Biochemist: This site on ribosomal protein uL30 from Methanococcus maripaludis mixes leucines and prolines with acidic side chains. How does a minibinder cover the greasy parts while accommodating the charges?

The target is: MAYAVVRVRGSVGVRGDIADTMKMLRLHRVNHCVIIPDTEHYTGMIKKVKDYVTYGEIDKDTLVALILKRGRLPGNKRLSEELVKELTELPVEELAEKVIAGEIKIKDTPIKPVFRLHPPRKGYDRAGVKKGFSIGGALGYRSGKINDLLNKMM

The starting binder is: DDEPRVEAMLEPYREYDSAKELLKAIFQFRFALYKSKSPEERRILAIVVKVLRRFKAEAEERERRAHHQ

Structure prediction before any mutation:
Amino acid sequence: MAYAVVRVRGSVGVRGDIADTMKMLRLHRVNHCVIIPDTEHYTGMIKKVKDYVTYGEIDKDTLVALILKRGRLPGNKRLSEELVKELTELPVEELAEKVIAGEIKIKDTPIKPVFRLHPPRKGYDRAGVKKGFSIGGALGYRSGKINDLLNKMM
Amino acid sequence: DDEPRVEAMLEPYREYDSAKELLKAIFQFRFALYKSKSPEERRILAIVVKVLRRFKAEAEERERRAHHQ
């Protein structure tokens, strides 16, 4: 399976090691999103940045929508179902399945590995971006609720 | 006929790259093909992609056989 990781907090007061980890994840700006495999290496990186991001398991339908609506090629060119098939030889649904399965990494395709999202409709969770999801804030693990958040940000 | 020449140029990919590395190369050459406006360049890139697909199929077979030992 794969995680979607969304950066929700800015750079003010960030420790150097946390900033380095966010750079390695390519999470340079608030509302940027990356798709990463569920490995011990990436899980460890998420834990280091847990106070600056929210994350959870992305489903196929959400990833398909993310690719088609917010996916970009170099030169900031948009994607379509036809172009995804032309560039990857897979329908977008099969590409999404293989990305979630860890068989293909987005960074290995022509698709830019960072999805630049709009701020969520109706804002982030009510307790704010400095509190954890379990207490009504935006931070940390939100399991399948990440898909709801992503759909508000496309 | 350019295919034997392209195949000779790509032989290091055949010998040293896994199926996953060959897939990455295919993605990059397909993007180069998409960007190209030169009919001759497009023709050569299409041959490159064709040859790399064959190499990938060969690599997949070798990797499958290694798993059945």

Structural biologist: Every structure and effect I describe rests on a computed prediction, not a measurement. The binder starts out touching the target mainly through helix 2. Each mutant is compared with the parent, the best design so far.

Biochemist: Binder F27, in helix 2, lies against target T88, I104, D108, T109 and P110. How do you rate F27H?

Structural biologist: Very harmful to binding, most likely. The mutant has no reliable predicted placement, so we keep the parent. I infer that the smaller, polar imidazole suits this patch poorly.

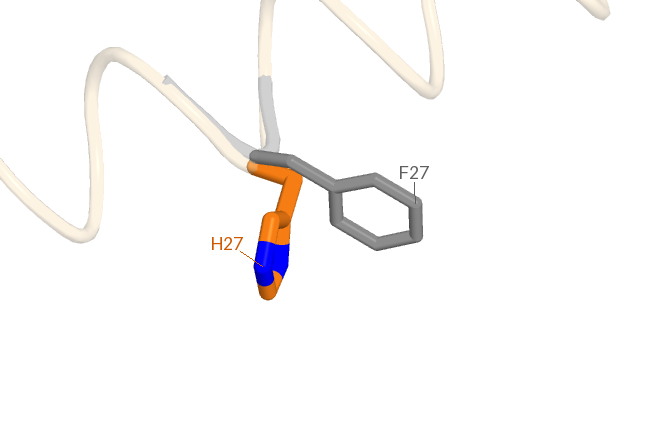
F27H, with the old binder laid onto the new pose, the old side chain gray and the new orange; target residues, otherwise blue, are too distant to draw. Here and below, any dashes link polar atoms that lie close in one sampled model; a bond that most other predictions lack is treated as absent in the text.

Biochemist: F27Y adds a hydroxyl to that same ring. Good idea or bad?

Structural biologist: Bad idea; predicted binding drops sharply, and the pose is again uncertain. The hydroxyl may crowd the patch or be buried without a partner.

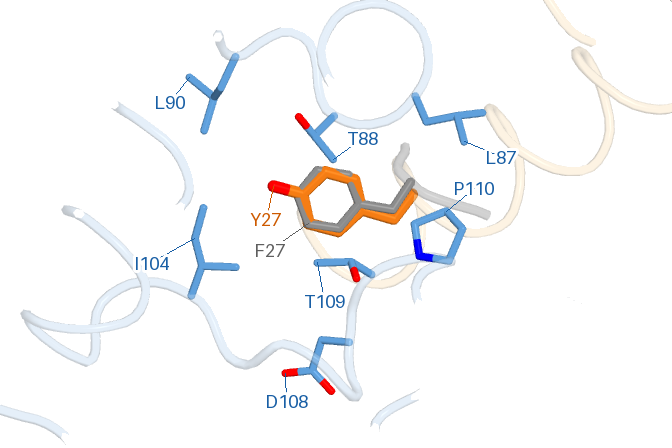
F27Y with target L87, T88, L90, I104, D108, T109 and P110.

Biochemist: In helix 2, R30 hydrogen-bonds to the target's E86 backbone and forms a salt bridge with E89, while F31 touches target L73, P74, L87 and P110. Is R30N with F31I a gain-of-binding mutant?

Structural biologist: No, it is predicted to lose binding, and no dependable pose emerges. Losing the charge, the ring or both could be responsible; this pair cannot separate them.

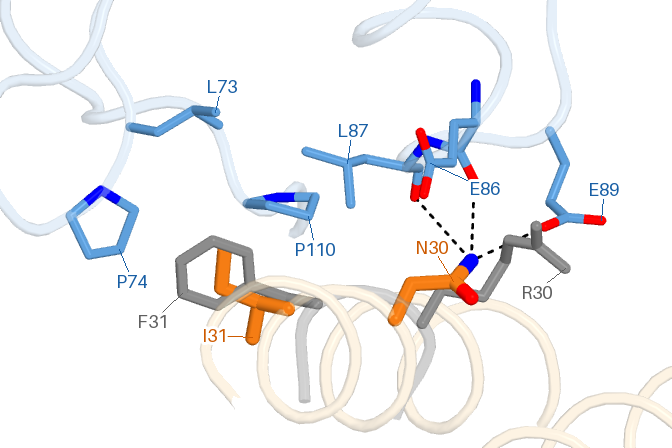
R30N and F31I with target L73, P74, E86, L87, E89 and P110.

Biochemist: F27M with F31Y changes both phenylalanines, whose patches meet at target P110. Is that an improvement on the parent?

Structural biologist: Yes, a large predicted improvement, and it becomes the parent. M27 keeps target T88, T109 and P110 but leaves I104 and D108; Y31 keeps the old ring's partners. Binder L23 shifts from target I104 to E89, which binder I26 now touches too, and binder R30 moves its packing from E89 to E86. Flexible methionine may fit more easily while tyrosine preserves a broad aromatic face, but neither earns the credit alone.

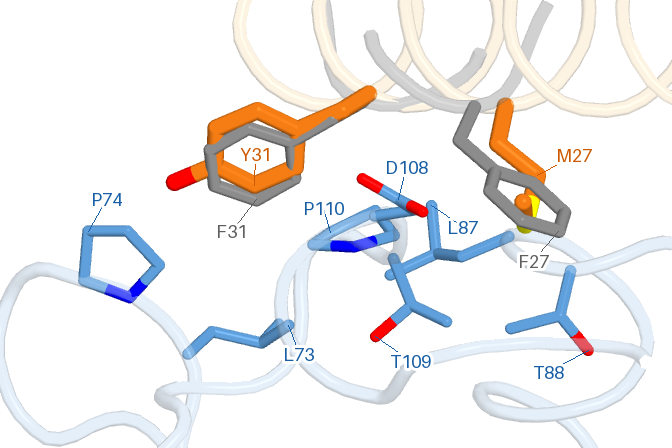
F27M and F31Y with target L73, P74, L87, T88, D108, T109 and P110.

Biochemist: Binder E11, in helix 1, has no lasting target contact. What is your rating of E11M?

Structural biologist: Neutral, most likely, so the parent stays. Methionine doesn't engage the target either, which probably explains it.

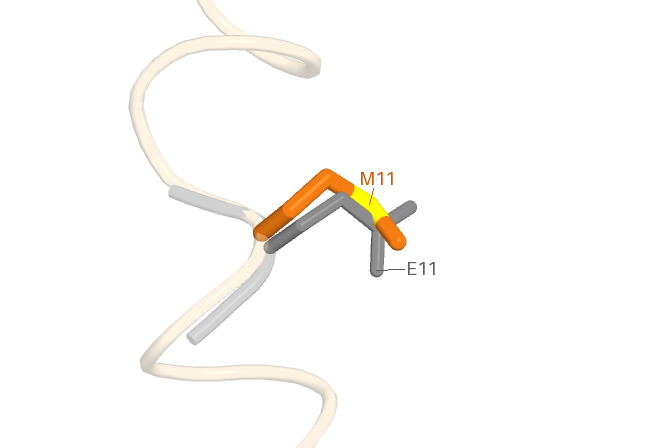
E11M, with no target residue near enough to draw.

Biochemist: R5E reverses a charge in helix 1, also off the interface. Good or bad for binding?

Structural biologist: Neither, really. Predicted binding holds steady, and we keep R5. Glutamate finds no partner, so charge here seems to matter little.

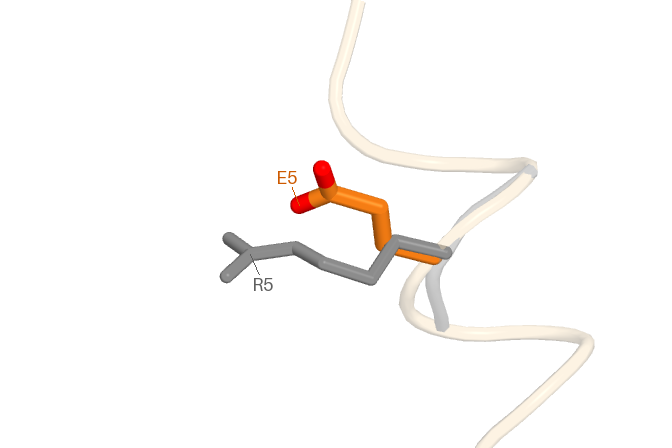
R5E, with no target residue within drawing range.

Biochemist: Binder L23, in helix 2, rests against target E89. Should L23R count as a gain?

Structural biologist: No, it is predicted to be neutral and isn't kept. Arginine hydrogen-bonds to the target's E103 backbone and touches I104, while binder R30 shifts its packing back to target E89. The new bond may only repay the cost of removing water from polar groups.

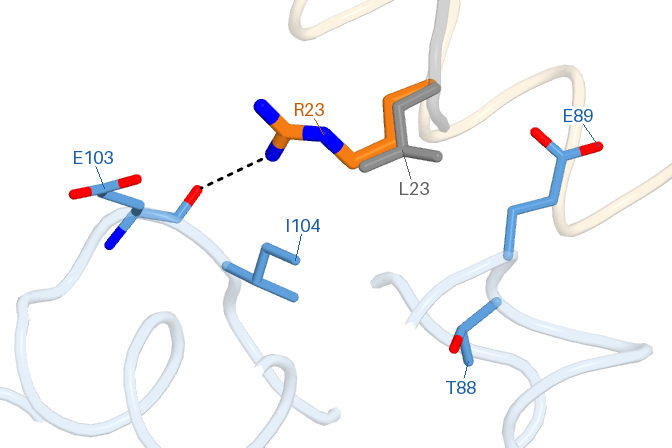
L23R with target T88, E89, E103 and I104.

Biochemist: K24, in helix 2, touches target D108 and forms a salt bridge with it; V49, in helix 3, has no stable contact. Does K24I with V49T improve on the parent?

Structural biologist: No, they are predicted to be roughly equal, and the parent stays. I24 still touches D108, without the bridge, while binder K20 and Q28 gain hydrogen bonds to the target backbone at E103 and D108, respectively. Either the bridge is dispensable or the other changes may compensate.

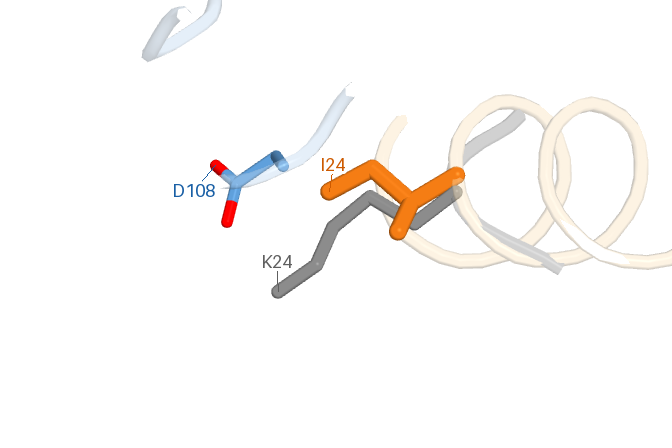
K24I with target D108.

Biochemist: Binder Y31 covers target L73, P74, L87 and P110. How would you rate Y31I?

Structural biologist: Strongly harmful, most likely, with no trustworthy pose. Isoleucine is hydrophobic, but its short, branched shape probably cannot span those leucines and prolines as a flat ring does.

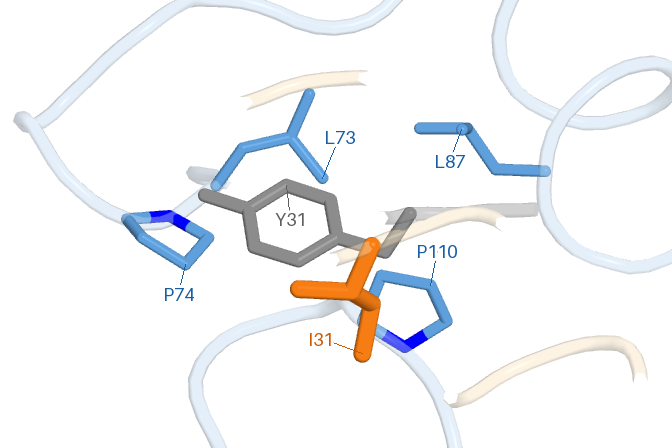
Y31I with target L73, P74, L87 and P110.

Biochemist: Binder M27 nestles against target T88, T109 and P110. Is M27G a good idea or a bad one?

Structural biologist: A bad one; modelled binding falls steeply, and the binder cannot be placed with confidence. Glycine removes the side chain that does the packing and may also loosen the helix.

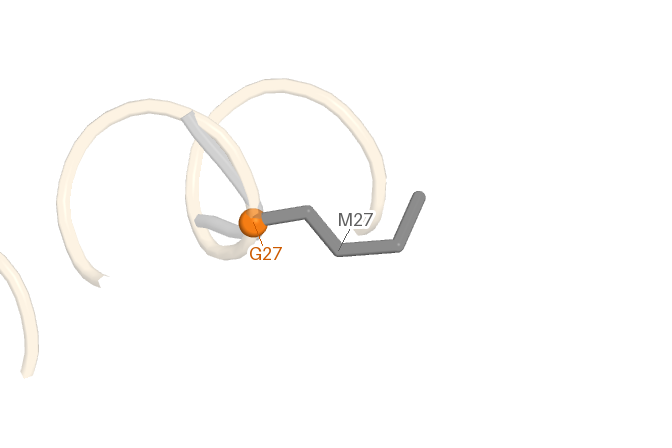
M27G, with the old binder laid onto the new pose and no target residue close enough to draw.

Biochemist: L23Y with Y31V changes the binder's leucine beside target E89 and its ring on the leucine and proline patch. Does this mutant gain binding?

Structural biologist: No, it is predicted to lose a great deal, and its placement is unresolved. Given Y31I, I suspect the missing ring, although L23Y could contribute.

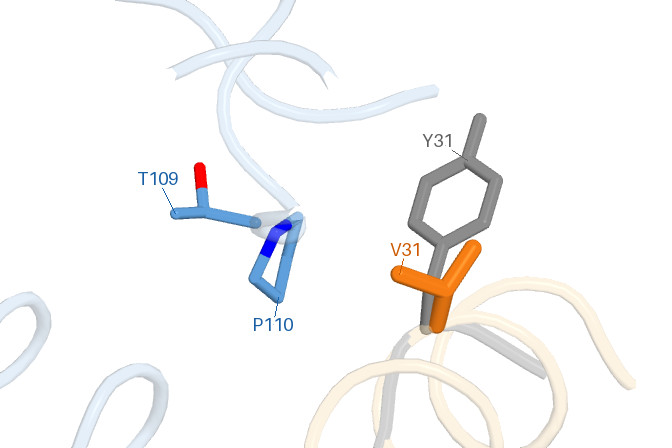
Y31V with target T109 and P110, the old binder laid onto the new pose.

Biochemist: I26, in helix 2, leans on target E89. Is I26M an improvement?

Structural biologist: No, a predicted step backward. Methionine still touches E89, binder R30 and R53 gain packing there, and binder L23 moves from E89 to target I104. Those contacts don't explain the decline.

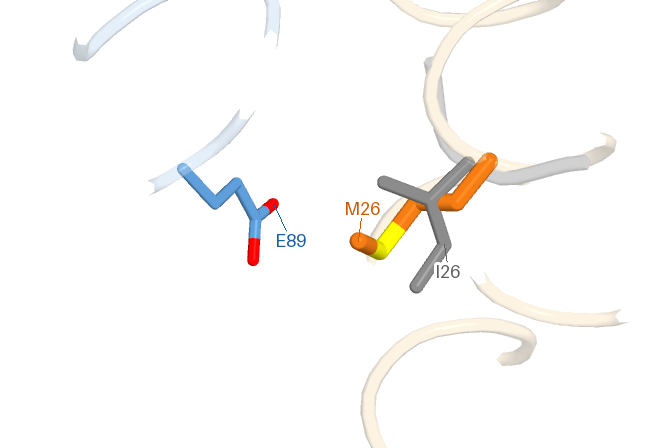
I26M with target E89.

Biochemist: The parent's R30 touches target E86 and L87, hydrogen-bonds to the E86 backbone and forms salt bridges with E86 and E89. How do you rate R30N alone?

Structural biologist: Highly beneficial, most likely, and it becomes the parent. Asparagine gives up the salt bridges but hydrogen-bonds to E89 and the backbones of E86 and L87, still touching L87. A short amide may secure this stretch better than a long, mobile arginine. That points to F31I as the trouble in the earlier pair, though the parent differs.

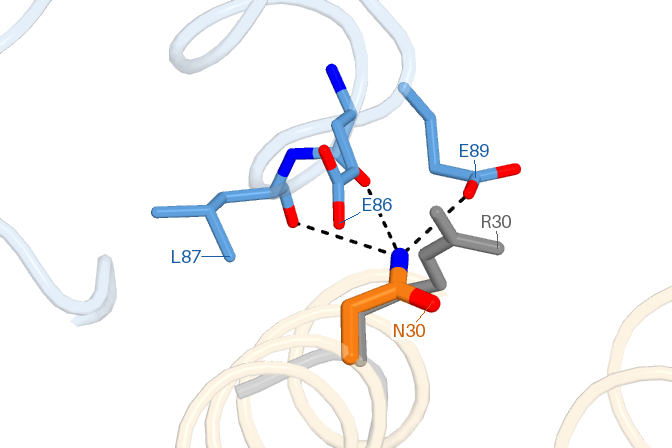
R30N with target E86, L87 and E89.

Biochemist: E15, in helix 1, makes no persistent target contact. E15R: good idea or bad?

Structural biologist: Good, modestly. Predicted affinity rises slightly, making this the parent. Arginine has no persistent contact either, so the contacts offer no explanation. Distant attraction to the acidic site is only a possibility.

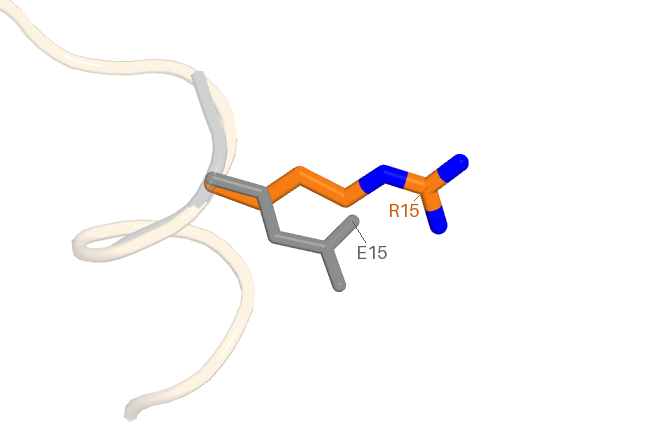
E15R, with no target residue near enough to show.

Biochemist: E7 and E11, in helix 1, also lack steady target partners. Should E7A with E11M be considered a gain?

Structural biologist: No, predicted binding is about the same, and the parent stays. Neither replacement engages the target, so simply removing negative charge doesn't appear sufficient.

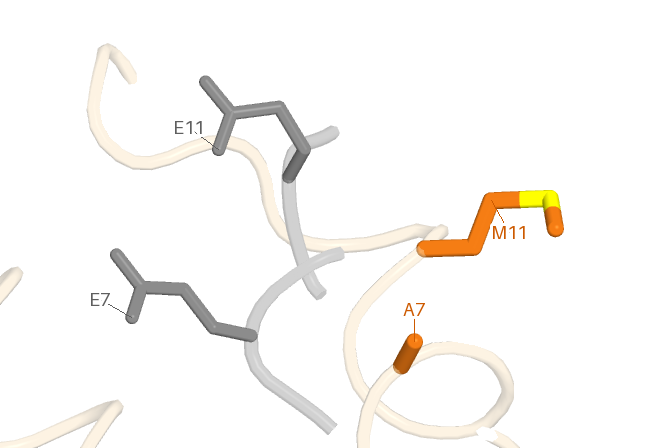
E7A and E11M, with the old binder laid onto the new pose and no target residue in drawing range.

Biochemist: Which design comes out best overall?

Structural biologist: The one carrying E15R, F27M, R30N and F31Y, which has a confidently modelled interface and is predicted to bind far better than the start.

Its sequence is: DDEPRVEAMLEPYRRYDSAKELLKAIMQFNYALYKSKSPEERRILAIVVKVLRRFKAEAEERERRAHHQ

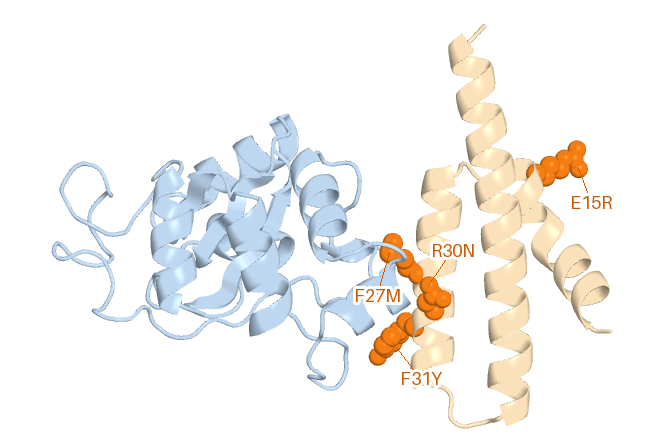
The final complex, with the target pale blue, the binder pale orange and side chains that differ from the start as orange spheres.

Biochemist: So what does this target want from a binder?

Structural biologist: The predictions favor an interface built on helix 2 positions 27, 30 and 31. They favor a sizeable nonpolar side chain at 27 against target T88, T109 and P110, and an aromatic ring at 31 across L73, P74, L87 and P110; methionine with tyrosine is the best pairing tried. At 30, they prefer asparagine's hydrogen bonds to arginine's salt bridges, despite the nearby acids.

Around that core, binder Y34 covers target L73, L83 and L87, and binder R53 pairs with target E89, though neither is tested by mutation. Binder positions 23 and 24 tolerate some change, and the helix 1 mutations matter little. The predictions argue against histidine, tyrosine or glycine at 27, short branched residues at 31, and methionine in place of isoleucine at 26.